Scientist: How does a small protein grip a site that mixes exposed strand backbone, hydrophobic side chains and positive charges? The target is an iron-type alcohol dehydrogenase/glycerol dehydrogenase GldA domain-containing protein from Bacillales.

Its sequence is: MNILFNKKPISVNFIGTDHKLIPSLINALRYNKFTTMNLVHSVERVDLFSSEAILYAKDGNKARIPIF

The starting 83-residue minibinder is: MSEEEELVAIASAEKSEKTLDFLDDVLDEYGELFFVSIEGDKIKIFAPKKSSIKKILKILLKGLKKIDPKAAKKVKKLLKKYA

Backbone model:
Amino acid sequence: MNILFNKKPISVNFIGTDHKLIPSLINALRYNKFTTMNLVHSVERVDLFSSEAILYAKDGNKARIPIF
Amino acid sequence: MSEEEELVAIASAEKSEKTLDFLDDVLDEYGELFFVSIEGDKIKIFAPKKSSIKKILKILLKGLKKIDPKAAKKVKKLLKKYA
């Protein structure tokens, strides 16, 4: 699923989760926008778990953020 | 596949820079209430909580009147169901 974040599409892959967790993902991305701005702005794909998300950037870098 | 995994959009609009800018601004304030999916040349708006649908539709109607009048008409029709 492609969702809008910061005027850009992000591809979300649900791993044991569904669309109900997307608002929590967006909040987590916003939080990390203030702390790790470069990676969050370059994210193209996300693997969304129940308590964390794995962010994949265009350059091949990845990061893990918590989902509350 | 399960019917529980199907997503039902509360609104759709044509993808444009103005529409994406508007929705990104709304998501900054109301991002816990809805999310936006991009599907080709169209966008779809989802509200996971039914209690938020009327509020989101009102916000969308106000902003879409100038940007995507066809989408605004559809939003206005749906808003009557929740009035």

Colleague: Every structure and change in binding here is predicted rather than measured. The binder's second strand pairs with the target backbone, V36 with target L4 and I38 with target N2. From the binder's first helix, D21 and D28 form salt bridges with target K7 and R30, while binder F35 lies against target M1, H19 and I22.

Scientist: Each trial mutates the baseline, the best binder so far. Following D21->E and D24->K, how does it compare?

Colleague: It is predicted to bind far worse, and cannot be placed reliably. In the baseline, D21 pairs with target K7, and D24 hydrogen-bonds to the backbone of target N6 and K7. A lysine there may repel K7, though either mutation could be responsible.

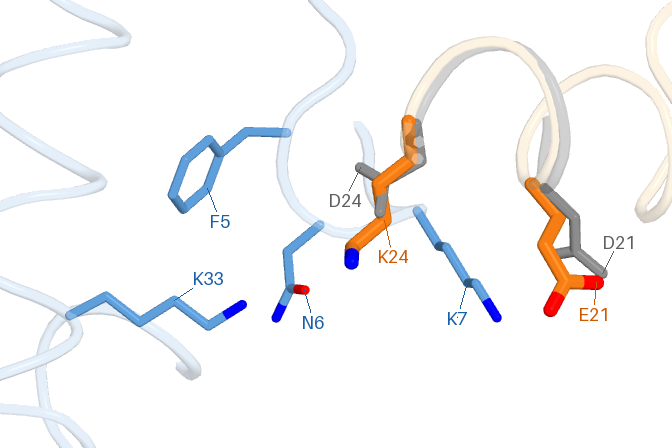
D24->K and D21->E are laid onto the earlier pose near target F5, N6, K7 and K33, with old side chains gray, new ones orange and target residues blue. Each close-up shows one of several predicted models, with close polar atoms joined by dashes; a bond that most other predictions lack is treated as absent in the text.

Scientist: Is binding lower or higher after E32->L and I38->T?

Colleague: Much lower, by prediction, with no dependable bound structure. Loop residue E32 only grazes target P23 and N27, whereas I38 rests on target L4 and P9. A smaller, polar threonine may suit that hydrophobic patch poorly.

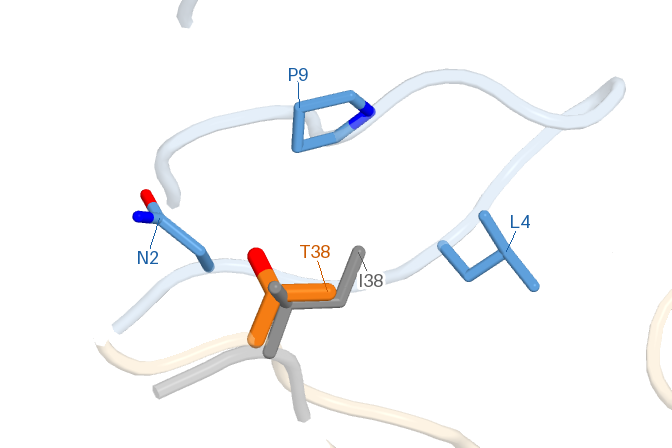
I38->T is shown with target N2, L4 and P9.

Scientist: What do D28->E and I38->S do?

Colleague: They impair predicted binding and leave the placement uncertain. Glutamate keeps the charge that pairs with target R30 but lengthens its reach, while serine removes most of I38's hydrophobic bulk. Either might matter.

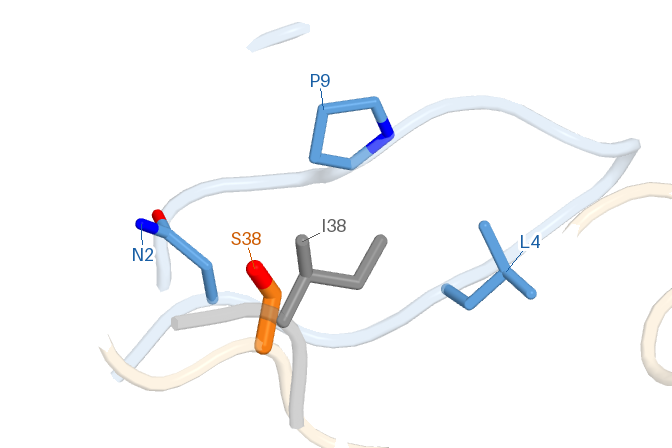
I38->S appears beside target N2, L4 and P9.

Scientist: Would binding suffer with E4->Y and L27->Q?

Colleague: No, it is expected to hold steady, so the baseline stays. Loop position 4 gains contact with target P23. In the first helix, Q27 keeps the backbone hydrogen bond to target R30 and reaches I26. Binder L7 loses target H19, perhaps offsetting those gains.

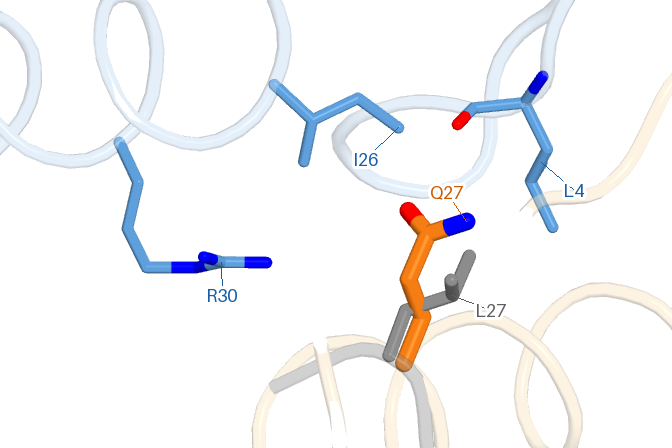
L27->Q is drawn with target L4, I26 and R30.

Scientist: Are L7->E and L27->Y a gain in affinity?

Colleague: No, they reduce predicted affinity. Loop position 7 still meets target H19, and Y27 leans on target I26 and R30. However, its backbone hydrogen bond to R30 disappears, as does binder D24's bond to target N6, which may outweigh the added contact.

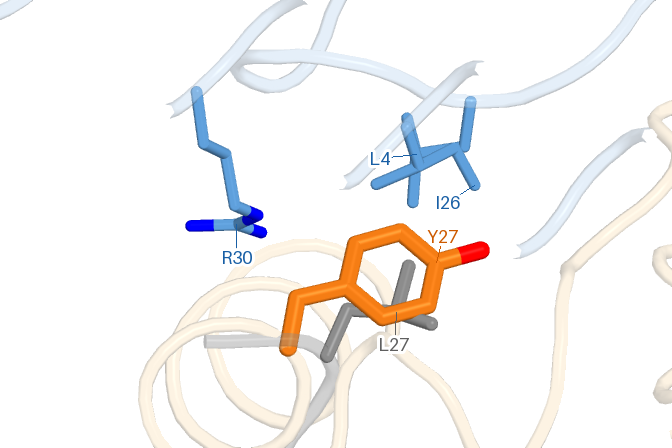
L27->Y is shown among target L4, I26 and R30.

Scientist: Following L7->P and E32->P, how does the binder compare?

Colleague: It is predicted to bind better, and becomes the baseline. P7 touches target K20 as well as H19, and P32 settles against target I26 and N27. Binder E6 gains a salt bridge with K20 and binder F46 meets H19, though S37 loses its hydrogen bond to target N2. Proline restricts the backbone, so it may steady either loop.

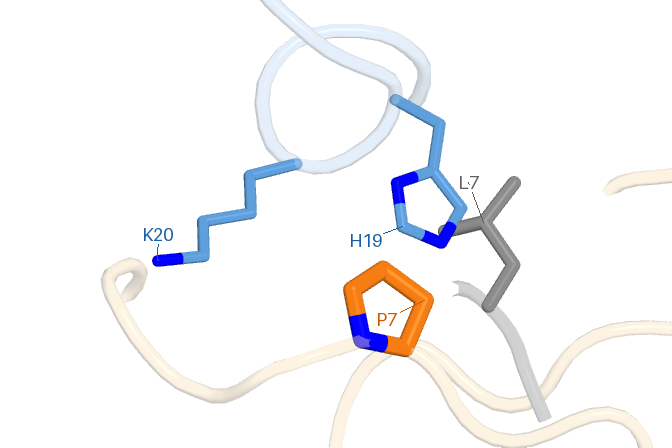
L7->P is shown by target H19 and K20, with the old binder laid onto the new pose.

Scientist: Is binding lower or higher after P32->E and F35->L?

Colleague: Far lower in the prediction, which finds no convincing arrangement. In the baseline, P32 covers target I26 and N27, and strand residue F35 covers target I22 and P23. Replacing both rings may loosen the fit against that helix.

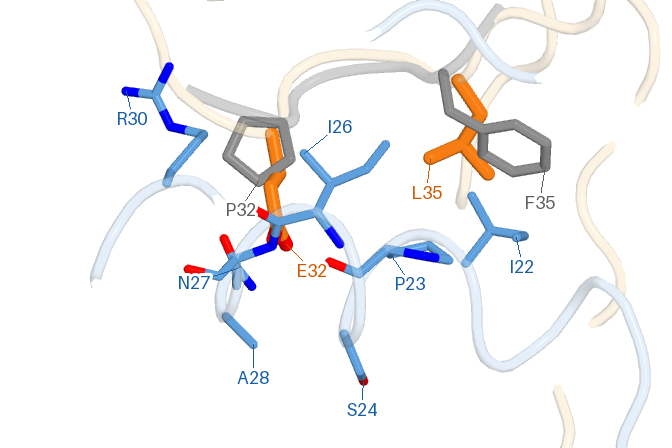
F35->L and P32->E are laid onto the earlier pose near target I22, P23, I26 and N27.

Scientist: Explain what E4->Q and D28->Y do.

Colleague: They leave computed binding about the same and are not kept. Y28 merely brushes target R30, giving up a backbone hydrogen bond and salt bridges to R30 and K33. Binder Q4 may compensate by touching target K20 and hydrogen-bonding to target S24.

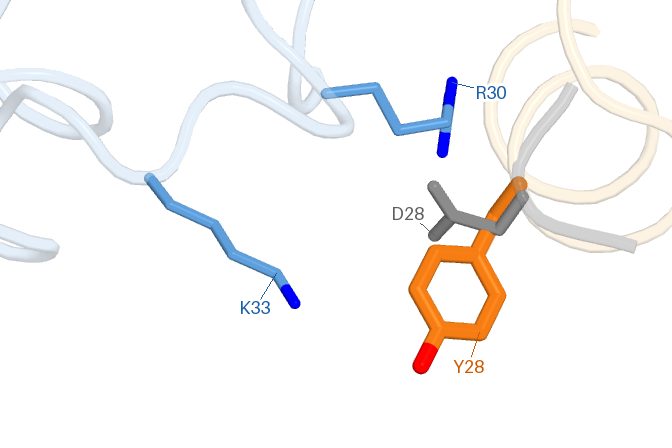
D28->Y appears with target R30 and K33.

Scientist: Would binding suffer with P7->D and I38->R?

Colleague: Yes, severely, according to the prediction, and the bound geometry is unclear. Aspartate replaces the ring lying against target H19 and K20, and arginine brings a long, charged chain to target L4 and P9. Burying that charge could be costly.

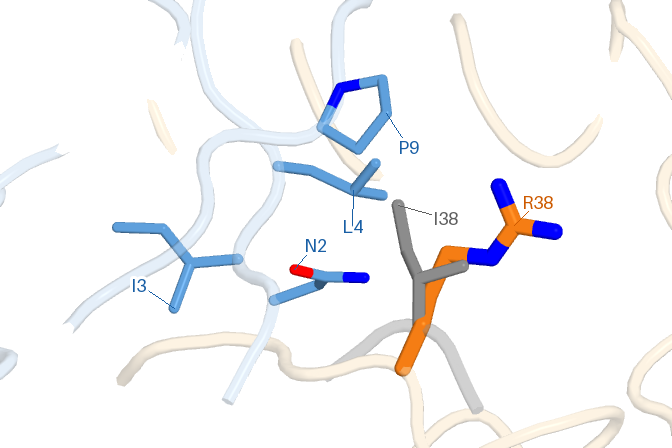
I38->R is drawn beside target N2, I3, L4 and P9.

Scientist: Do D28->A and F35->V increase affinity?

Colleague: No, predicted affinity falls sharply, without a trustworthy pose. Alanine cannot form D28's salt bridges with target R30 and K33, and valine offers less surface to target I22 and P23. Losing those bridges is tolerated in the D28->Y trial, so suspicion leans toward F35->V.

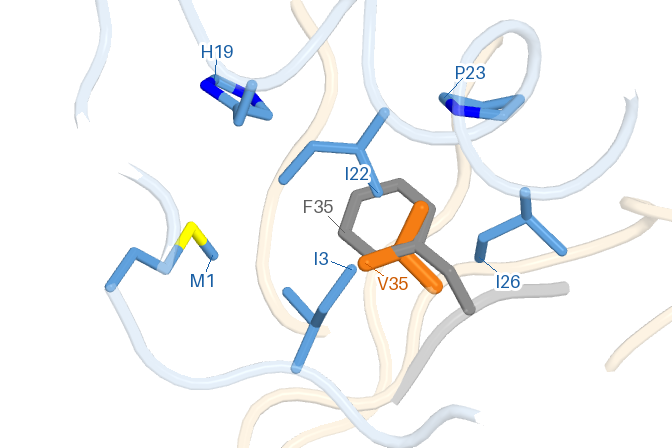
F35->V is shown near target M1, H19, I22 and P23.

Scientist: How does the binder compare following L20->W and D28->W?

Colleague: It is predicted to bind worse. Both helix positions touch more: W20 extends beyond target L4 to K7, K8 and P9, and W28 reaches target F5 and N6. But the salt bridges of binder D28 and E6 vanish, and extra bulk apparently does not repay the loss.

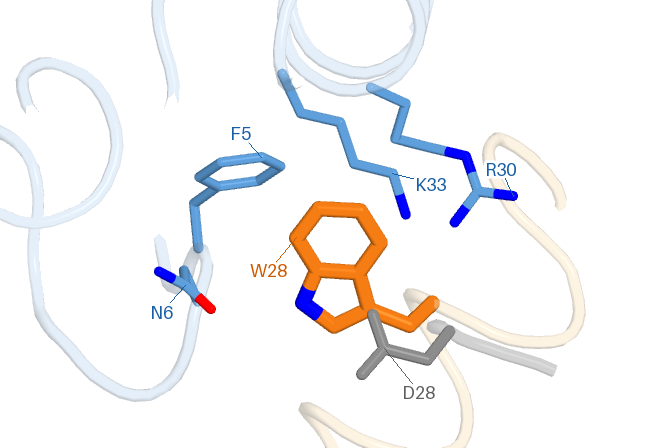
D28->W appears among target F5, N6, R30 and K33.

Scientist: Is binding lower or higher after S2->N and L78->A?

Colleague: Higher, as modelled, and both join the baseline. Neither position, in the opening loop and third helix respectively, steadily contacts the target before or after. Binder P32 gains target P23, but the contacts do not really explain the improvement.

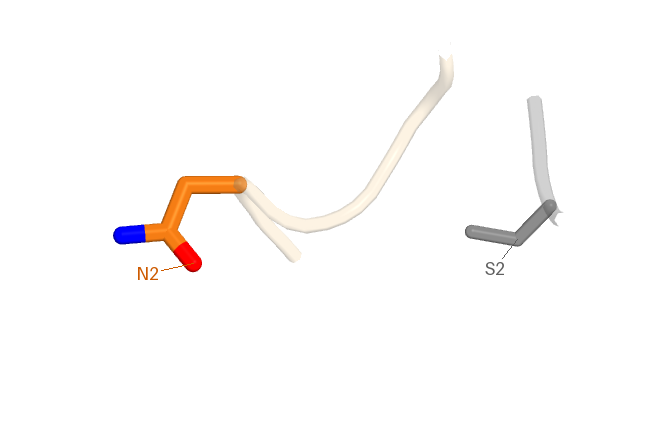
S2->N is shown with the old binder laid onto the new pose and no target residue near enough to draw.

Scientist: What do P7->L and S37->D do?

Colleague: They impair predicted binding. Strand residue S37 only skims the target, while D37 meets target M1 and hydrogen-bonds to its N2 backbone. Yet L7 loses target K20, binder E6 loses its salt bridge, and binder F35 and F46 shed contacts. Those losses may dominate.

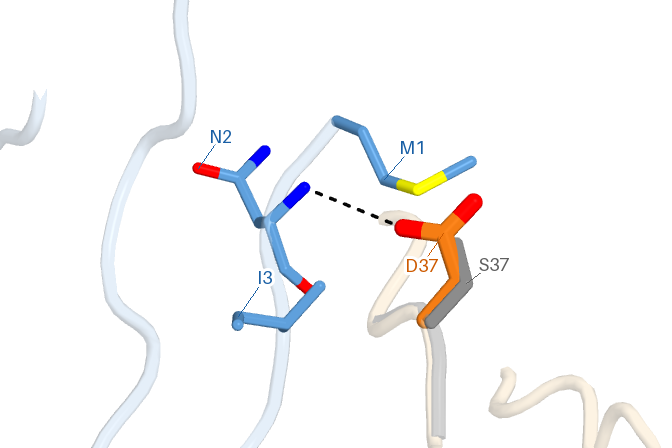
S37->D is drawn with target M1, N2 and I3.

Scientist: Would binding suffer with P7->N and L20->M?

Colleague: Yes, it is expected to. N7 retains target H19 and K20, adding a hydrogen bond to the H19 backbone, and M20 retains target L4. Binder F35 gains target M1 while F46 loses H19. These contacts give no clear cause, though proline's rigidity may be missed.

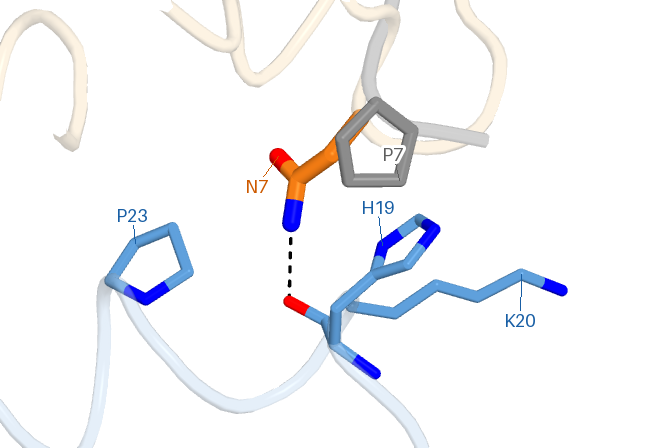
P7->N appears beside target H19, K20 and P23.

Scientist: Are L27->M and V36->Y a gain in affinity?

Colleague: No, computed affinity drops greatly, and no reliable complex emerges. Both original residues hydrogen-bond through their backbones, L27 to target R30 and V36 to target L4. Tyrosine might crowd the strand pairing, but it is not tested alone.

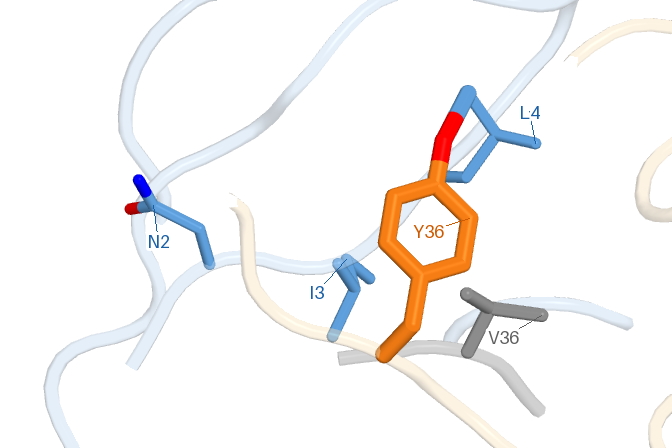
V36->Y is shown with target N2, I3 and L4.

Scientist: Following A9->F and I38->V, how does the binder compare?

Colleague: It is predicted to bind worse. V38 keeps its backbone bond to target N2 and contact with P9 but loses L4, suggesting that one methyl group matters. Binder position 9, in the first strand, stays off the interface, though phenylalanine could disturb the fold.

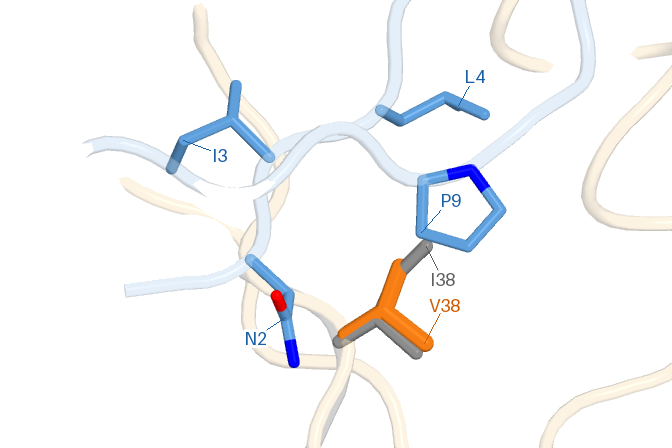
I38->V is drawn near target N2, I3, L4 and P9.

Scientist: Is binding lower or higher after L23->V and I38->S?

Colleague: Predicted binding is far lower. S38 keeps the backbone pairing but loses target L4 and P9, and helix position 23 loses its faint touch on L4. Binder E6's bridge to target K20 and D24's bond to target N6 also go. Strand pairing alone seems insufficient.

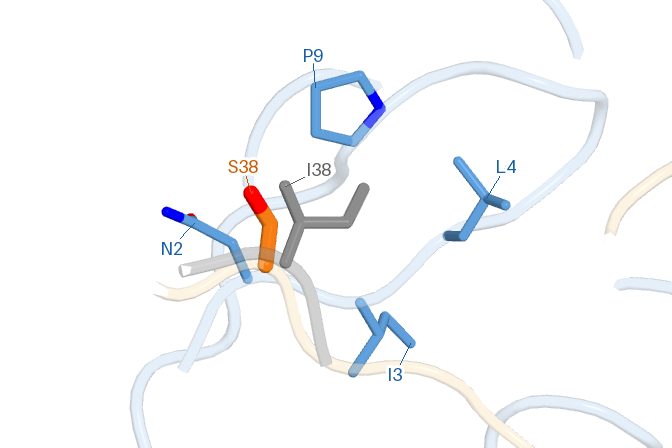
I38->S appears with target N2, I3, L4 and P9.

Scientist: Explain what E3->P and S37->V do.

Colleague: They enhance predicted binding, and both are kept. V37 rests against target M1, which serine only grazes, and valine generally suits strands. P3, like the glutamate before it, makes no steady contact but might stiffen its loop, so credit is unresolved. Binder D28's salt bridge shifts from target R30 to K33, and F46 loses target M1.

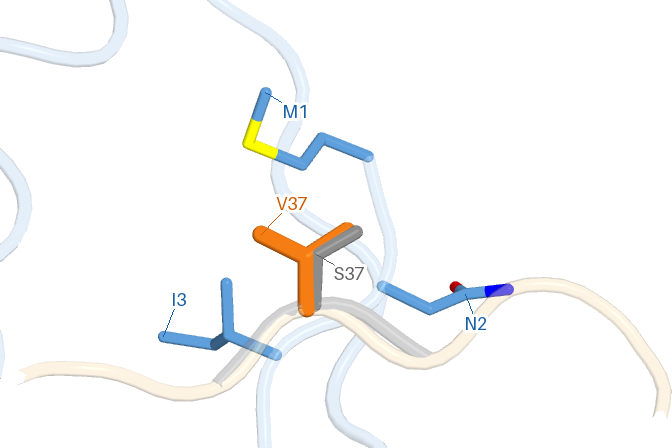
S37->V is shown beside target M1, N2 and I3.

Scientist: Which design is best overall?

Colleague: The one carrying S2->N, E3->P, L7->P, E32->P, S37->V and L78->A. It is predicted to bind far better than the start, with a confidently modelled interface.

Its sequence is: MNPEEEPVAIASAEKSEKTLDFLDDVLDEYGPLFFVVIEGDKIKIFAPKKSSIKKILKILLKGLKKIDPKAAKKVKKALKKYA

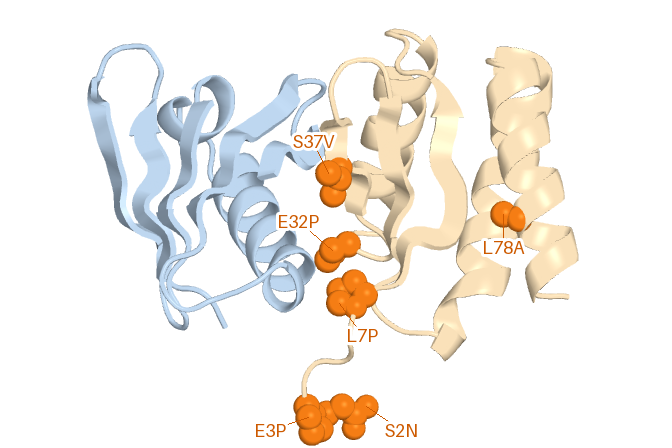
The final complex shows the target in pale blue, the binder in pale orange and side chains that differ from the start as orange spheres.

Scientist: So what does this target want from a binder?

Colleague: Mutations come in pairs, so individual preferences are inferences. The predictions favor a backbone-paired strand with branched hydrophobic side chains: V36 on target L4, V37 on target M1, and I38 on target L4 and P9. Along the target helix from H19 to N27, they favor the binder's prolines at 7 and 32, alongside aromatic F35 and F46. Binder acids complete the interface, with D21 and D24 near target K7, E6 at target K20, and the more negotiable D28 near target R30 and K33. The predictions disfavor smaller, polar or charged residues at binder position 38, shrinking F35, replacing either interface proline at 7 or 32, a positive charge at 24, and large aromatics at 20, 27 or 36, even when they add contact.